# Nanobody mutations against a Ktedonobacteraceae amidohydrolase

The nanobody covers a surface made of an exposed loop, neighbouring strands and one side of a helix, where hydrophobic side chains mix with charges and free backbone groups. The target is a Ktedonobacteraceae amidohydrolase, possibly a single domain of it.

Target sequence: MKQQGIGLGLGLGLDLETMTAQDVVDRQLQAYNAHDLEAFLACYSPTVMVALHPGGQILDEGLEALRLSYAKLFTECPHLHAHITRRITSENLIIDEEEVEGLVDGPSVRSIVMYEVADGLITRTWFVE

Starting nanobody: DVQLVESGGGSVQAGGSLRLSCAASGRISDLNFVAWFRQAPGKEREFVVAIYISDGSTSYADSVKGRFTISVDNAKDTVYLQMNSLKPEDTAVYYCAASSFRNRPPPYPLYWGLGTQVTVSS

This is the structural model for those sequences.
Amino acid sequence: MKQQGIGLGLGLGLDLETMTAQDVVDRQLQAYNAHDLEAFLACYSPTVMVALHPGGQILDEGLEALRLSYAKLFTECPHLHAHITRRITSENLIIDEEEVEGLVDGPSVRSIVMYEVADGLITRTWFVE
Amino acid sequence: DVQLVESGGGSVQAGGSLRLSCAASGRISDLNFVAWFRQAPGKEREFVVAIYISDGSTSYADSVKGRFTISVDNAKDTVYLQMNSLKPEDTAVYYCAASSFRNRPPPYPLYWGLGTQVTVSS
């Protein structure tokens, strides 16, 4: 019955120790596009810091700030959808060029976002301007 | 933060042309995009066209493609909408709107002008 190189059972749903920074950010994007607030927040460190780059202005600090921002977003923007147009990966740093639809009728919003990942969680996010 | 002032509206017969202007109070180069929306009596506001400031790329609603052209004059911090071959269905209040990079984190609210009336008679 073992045919196509399928490993039996032991790794299913338990591959957390092999998650890359890219895997974490992708999981966060999937939750964002599903408008799943709890799954989205689960991708972030309790000490997460969201800031602008350059300059370092802090936008959100900690999970409760994120919860307030994204609860409002998911409620008000039922057609919200983001996709990645380009990605650069360097171990624990992910840089995404993305387009976000559904924030307003018509044009997408274009942005560059950088993520730092440690211990399977996003610890820093920078919105590049 | 950003103030937008529309001008150039008025009345014209079908087939005619108008050019709308949207003047920004700050540097237009600091914006993500500038867009035009319109709202006819009894209808919801709808997207018309946008221009992305960084690279000049544009997005048009199907109903205006080929008839409307958006452009930007960075030196004057002004966006223009050239409207040709106007139809009675184009009658609406036209609003300029912009998104800036400073609307972080999500959501990204738009800055809106007060609107300018366009009336196209048959």
């Amino acid at each position: 019955m073992k045919q196509q190189g399928i490993g039996l059972g032991l790794g299913l749903g338990l591959d957390l120790e092999t998650m890359t920074a890219q895997d974490v950010v992708d999981r966060q994007l999937q939750a964002y596009n599903a408008h799943d607030l709890e799954a989205f927040l689960a991708c972030y460190s309790p000490t997460v810091m969201v800031a602008l780059h350059p300059g370092g202005q802090i936008l959100d600090e900690g999970l409760e700030a994120l919860r307030l921002s994204y609860a409002k977003l998911f409620t008000e923007c039922p057609h919200l959808h983001a996709h990645i147009t380009r990605r650069i990966t360097s171990e624990n740093l992910i840089i995404d060029e993305e387009e976000v639809e559904g924030l307003v009728d018509g044009p997408s919003v274009r942005s560059i976002v950088m993520y730092e990942v440690a211990d399977g969680l996003i610890t820093r996010t920078w919105f590049v301007e | 933060d950003v103030q937008l002032v529309e001008s150039g509206g008025g009345s014209v017969q079908a087939g005619g042309s108008l050019r709308l202007s949207c003047a920004a109070s700050g540097r237009i180069s600091d914006l993500n995009f500038v867009a035009w929306f319109r709202q006819a009596p009894g209808k919801e506001r709808e997207f018309v066209v946008a221009i992305y400031i960084s690279d000049g790329s544009t997005s048009y609603a199907d109903s205006v493609k080929g008839r409307f052209t958006i452009s930007v004059d960075n030196a004057k911090d002004t966006v223009y909408l050239q409207m040709n071959s106007l139809k009675p269905e184009d009658t609406a209040v036209y609003y300029c709107a912009a998104s800036s990079f400073r609307n972080r984190p999500p959501p990204y609210p738009l800055y809106w002008g007060l609107g300018t009336q366009v009336t196209v008679s048959s």

Structures and binding effects here are all computed, and none of these binders was made or tested. Numbering is sequential along each chain, without an antibody scheme. Every mutation is in the binder, and each candidate is built from and compared with the incumbent, the best design so far.

## Tyr52→Asn + Pro107→Val

Q: Tyr52 in CDR2 hydrogen-bonds to the backbone and side chain of target Ser108 and packs against target Arg110. Binder Pro107, in CDR3, touches target Leu73. What do Asn and Val do here?

A: The pair is predicted to weaken binding, and no reliable pose emerges. Asn may be too short to stand in for Tyr, and Val may loosen the loop, but their effects cannot be separated.

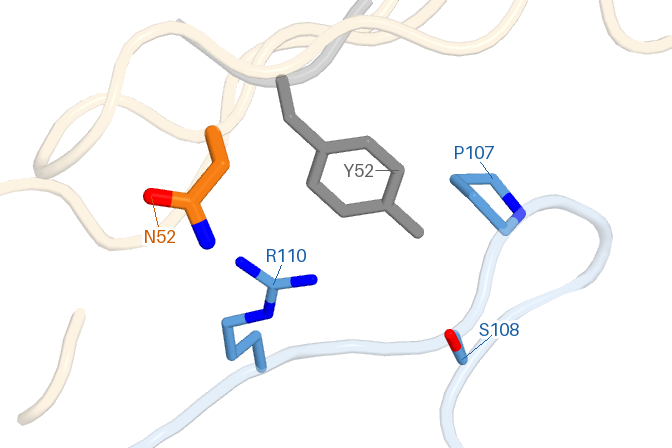
Tyr52→Asn near target Pro107, Ser108 and Arg110, with the old side chain gray, the new one orange and target residues blue. In every panel, a dashed line is a polar contact in that particular model; only those that persist from model to model count as bonds in the text.

## Phe33→Leu

Q: Phe33 in CDR1 rests on target Pro107. Can Leu do the same job?

A: The mutation is expected to reduce affinity, leaving the binder's placement uncertain. Aromatic faces stack well on proline, and branched Leu probably fits less snugly.

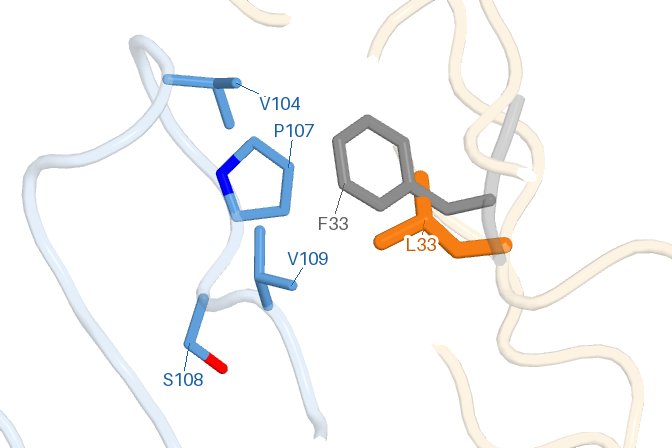
Phe33→Leu beside target Val104, Pro107, Ser108 and Val109.

## Tyr52→Glu

Q: Tyr52 engages target Ser108 and Arg110. How does an acid fare beside that arginine?

A: The modelled interface deteriorates, and no dependable pose is found. Glu could in principle pair with Arg110, but it lacks the ring and hydroxyl that seem to suit this spot.

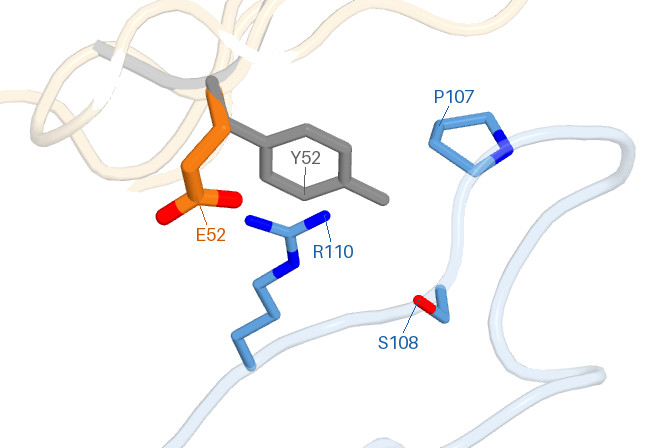
Tyr52→Glu near target Pro107, Ser108 and Arg110.

## Ser57→Thr

Q: Ser57 in CDR2 hydrogen-bonds to target Arg110. Does an added methyl group matter?

A: Predicted binding is essentially unchanged. Thr keeps the hydroxyl and the hydrogen bond, which probably explains the tie. The incumbent retains Ser.

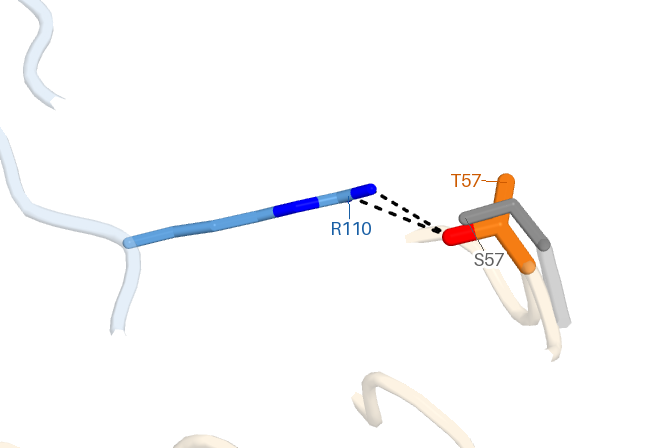
Ser57→Thr next to target Arg110.

## Arg104→Ile + Pro105→Ala + Pro106→Asp

Q: In CDR3, Arg104 packs against target Leu59 and Phe127. Pro105 grazes target Asp60 and Ser69, and Pro106 grazes target Ser69 and Leu73. What follows from replacing all three?

A: The set is predicted to strengthen binding and becomes the incumbent. Ile104 packs on target Ser111 and Phe127, Ala105 meets target Tyr70, and Asp106 has no lasting contact. Binder Arg102 gains a hydrogen bond to target Gln57, while binder Pro107 reaches target Lys72 and Glu76. Removing two prolines may let the loop settle against the helix, though no single mutation can be credited.

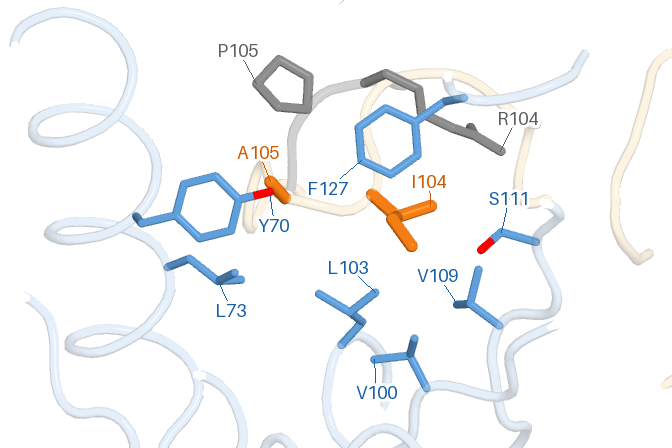
Arg104→Ile and Pro105→Ala, with target residues including Tyr70, Leu73, Ser111 and Phe127.

## Asn32→Leu + Tyr52→Val

Q: Asn32 in CDR1 hydrogen-bonds to the backbone of target Arg110, while Tyr52 bonds to target Ser108 and packs on both residues. How do aliphatic replacements fare?

A: They are expected to reduce affinity sharply, and the complex has no trustworthy pose. Neither new side chain can hydrogen-bond, so polar groups on the target are probably left unpartnered.

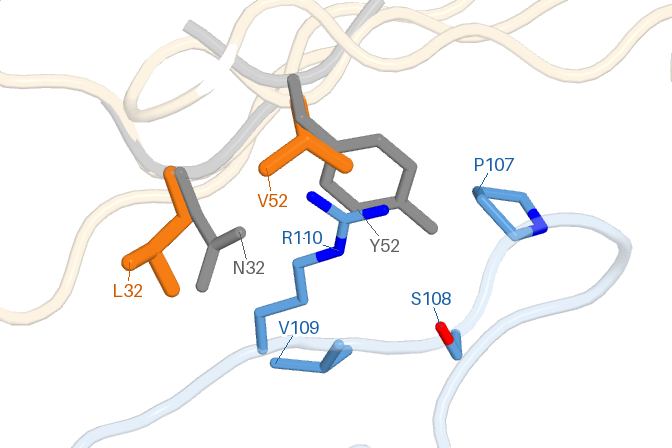
Tyr52→Val and Asn32→Leu around target Pro107, Ser108, Val109 and Arg110.

## Ala50→Ser

Q: Ala50 in CDR2 packs against target Pro107. What does adding a hydroxyl do?

A: This is predicted to diminish binding greatly, with no clear docking position. The likely cost is burying a polar group against a nonpolar ring.

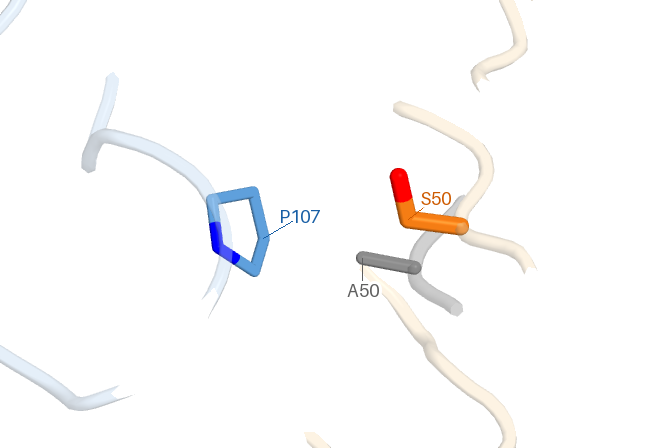
Ala50→Ser beside target Pro107.

## Ile104→Ser

Q: Binder Ile104 lies against target Ser111 and Phe127. What happens with a small polar residue?

A: Expected affinity stays about level, so Ile remains. The pose shifts: Ser104 touches target Leu59, and its backbone hydrogen-bonds to target Ser69. Binder Arg102 trades target Gln57 for a salt bridge to Asp60 and packing on Leu59 and Phe127. Binder Pro107 leaves target Lys72 and Glu76. Gains and losses apparently balance, suggesting that Ile is not essential.

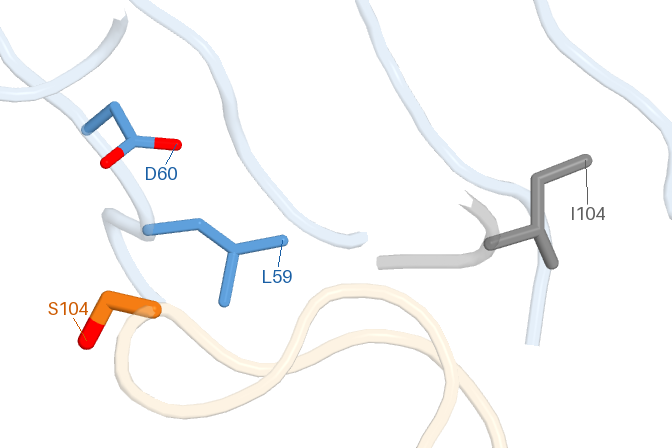
Ile104→Ser with target Leu59 and Asp60.

## Ala50→Phe + Ile104→Trp + Asp106→Ser

Q: Ala50 contacts target Pro107, Ile104 contacts target Ser111 and Phe127, and Asp106 has no steady partner. How do two aromatics and a serine perform?

A: The modelled interface deteriorates severely, and the binder cannot be placed with confidence. Crowding by Phe50 or Trp104 is plausible, but neither is tried alone.

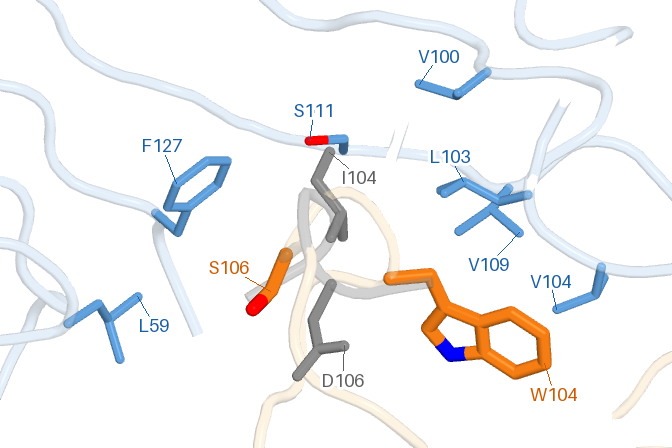
Ile104→Trp and Asp106→Ser, with target residues including Leu59, Val109, Ser111 and Phe127.

## Asn103→Ile

Q: Binder Asn103 in CDR3 packs against target Leu59. What does a hydrophobic replacement bring?

A: It is predicted to weaken binding. Ile103 contacts target Leu103 and Val109 instead. These look like suitable partners, so the contacts do not explain the loss.

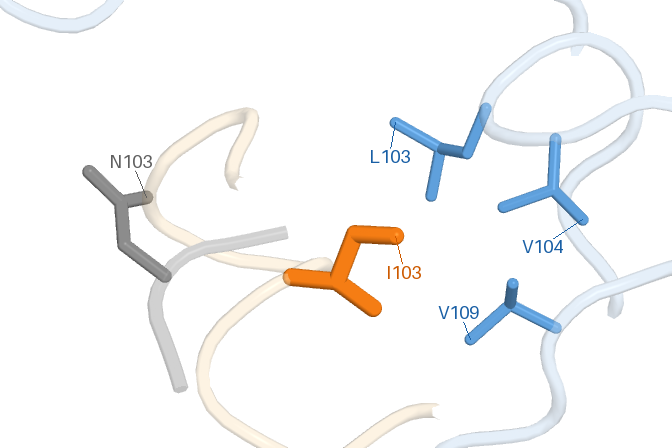
Asn103→Ile near target Leu103, Val104 and Val109.

## Phe33→Leu with the altered CDR3

Q: In this incumbent, Phe33 touches target Val104 and Val109 as well as Pro107. How does Leu fare in this setting?

A: Binding is predicted to diminish steeply, and again no convincing pose appears. The larger penalty is consistent with the ring now covering more hydrophobic surface.

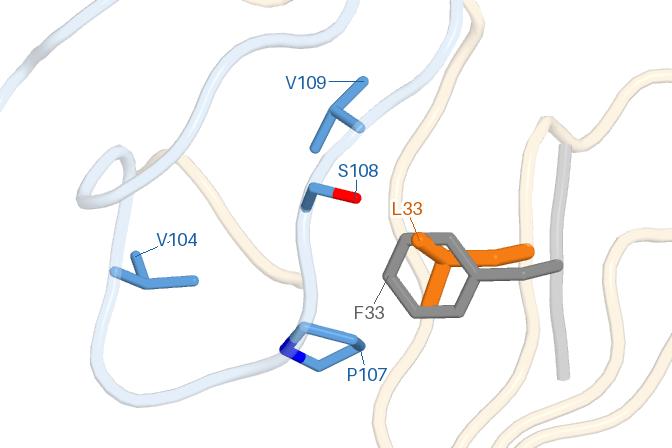
Phe33→Leu among target Val104, Pro107, Ser108 and Val109.

## Asn32→Tyr

Q: Asn32 bonds to the backbone of target Arg110. Can a larger polar residue substitute?

A: Tyr is expected to reduce affinity substantially, and the pose becomes unreliable. Its hydroxyl probably sits too far out to reproduce the short amide's hydrogen bond.

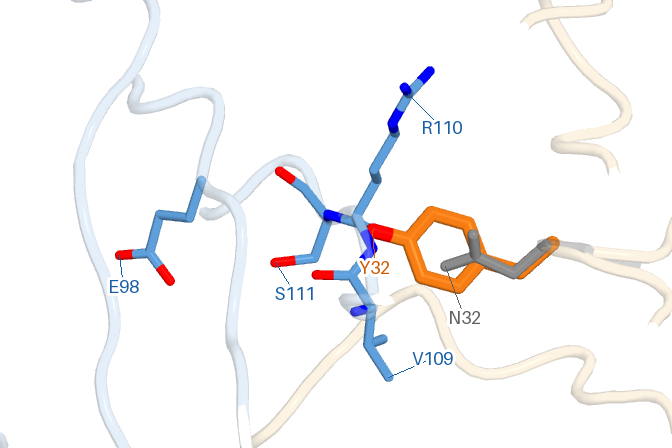
Asn32→Tyr near target Glu98, Val109, Arg110 and Ser111.

## Ser29→Glu + Ser99→Leu

Q: Ser29 in CDR1 makes no steady target contact, and Ser99 in CDR3 only brushes target Val109. What comes of changing both?

A: The pair is predicted to boost binding greatly and is carried forward. Leu99 packs on target Val109, while Glu29 still has no stable partner. Binder Arg102 and Tyr108 gain packing on target Gln57 and Glu76 respectively, and framework Phe37 loses target Asp105. Better hydrophobic coverage by Leu99 is a plausible cause, but a contribution from Glu29 cannot be excluded.

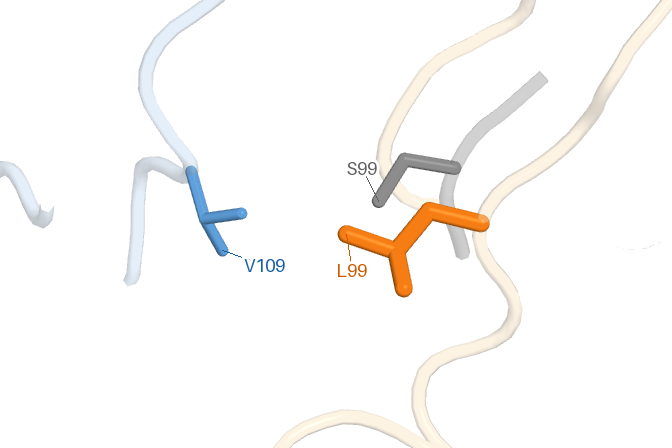
Ser99→Leu beside target Val109.

## Tyr52→Asn + Asp55→Thr + Leu110→Ser

Q: Tyr52 holds target Ser108 and Arg110. Asp55 in CDR2, originally salt-bridged to that arginine, now only skims it. Binder Leu110 in CDR3 packs on target Val104. What is their combined replacement worth?

A: Predicted binding weakens drastically, with no credible pose. Losing Tyr52 fits the earlier results there, although removing the acid or the leucine may also matter.

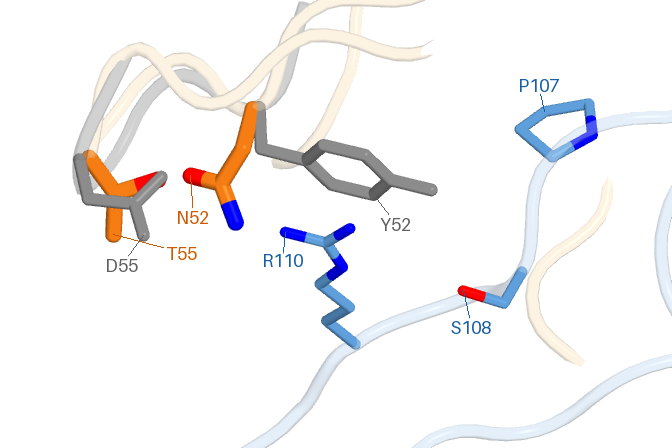
Tyr52→Asn and Asp55→Thr near target Pro107, Ser108 and Arg110.

## Phe101→Ile

Q: Phe101 in CDR3 packs against target Leu52 and Glu129. How does a branched aliphatic side chain compare?

A: Ile is expected to enhance affinity and joins the incumbent. It keeps target Glu129 and exchanges Leu52 for Ser111 and Phe127. Binder Ala105 regains contact with target Tyr70, while binder Arg102 lets go of target Gln57. The compact side chain may fit these strands better than the ring does.

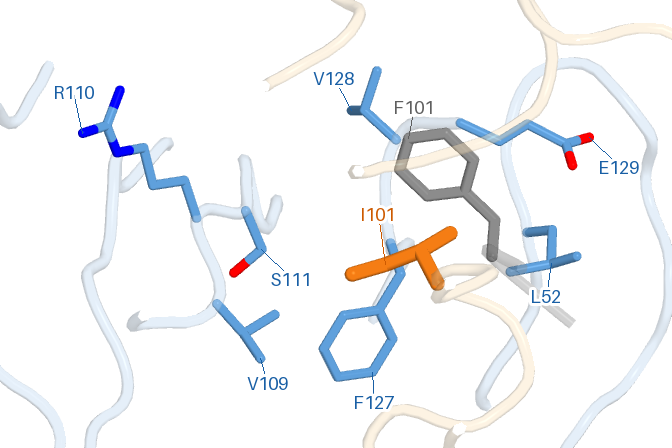
Phe101→Ile, with target residues including Leu52, Ser111, Phe127 and Glu129.

## Ser57→Ile + Tyr108→Phe

Q: Ser57 hydrogen-bonds to target Arg110, and binder Tyr108 in CDR3 both packs on and hydrogen-bonds to target Glu76. What happens without their hydroxyls?

A: The modelled interface deteriorates markedly. Ile57 makes only glancing contact with Arg110, Phe108 keeps its packing without the bond, and binder Ile101 loses target Ser111. The missing hydrogen bonds are the likely cause, in unknown proportions.

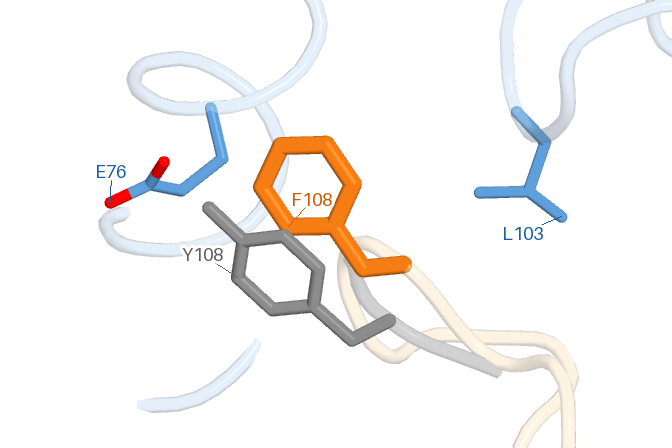
Tyr108→Phe with target Glu76 and Leu103.

## The resulting design

The best design carries Ser29→Glu + Ser99→Leu + Phe101→Ile + Arg104→Ile + Pro105→Ala + Pro106→Asp. It has a confidently modelled interface and is predicted to bind far more strongly than the starting nanobody.

Final sequence: DVQLVESGGGSVQAGGSLRLSCAASGRIEDLNFVAWFRQAPGKEREFVVAIYISDGSTSYADSVKGRFTISVDNAKDTVYLQMNSLKPEDTAVYYCAALSIRNIADPYPLYWGLGTQVTVSS

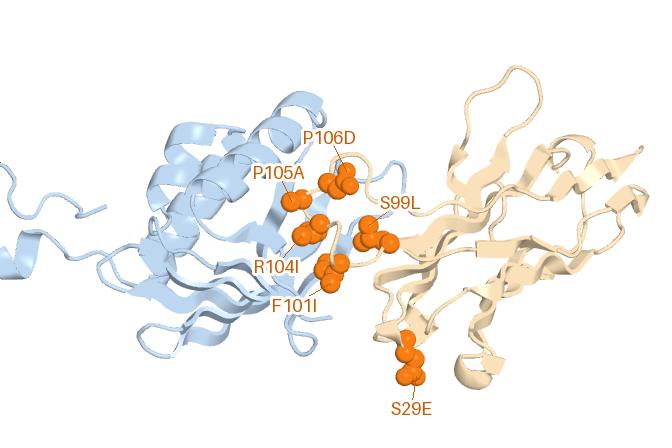
The whole final complex, with the target pale blue, the binder pale orange and side chains that differ from the start as orange spheres.

## What this target wants

Around the target segment from Pro107 to Arg110, the predictions favor keeping the original binder residues. Aromatic Phe33 and small, nonpolar Ala50 pack on the proline, alongside framework Phe47. Tyr52 pairs with target Ser108, and the short amide of Asn32 reaches the Arg110 backbone. Position 57 appears to want a small hydroxyl residue, Ser or Thr.

In CDR3, they favor medium-sized aliphatic side chains facing target Val109, Ser111 and Phe127. Ile101 has the clearest support, Leu99 is supported only together with Glu29, and position 104 accepts Ile or Ser. Binder Ala105, Pro107 and Tyr108 cover the target helix, with the tyrosine bonding to Glu76, while binder Leu110 covers target Val104.

The models argue against replacing Asn32, Phe33 or Tyr52, making position 50 polar, adding large aromatics at 50 and 104 together, or removing the hydroxyls at both 57 and 108. Extra hydrophobicity alone is no guarantee, as Ile at binder position 103 is predicted to weaken binding despite finding nonpolar partners.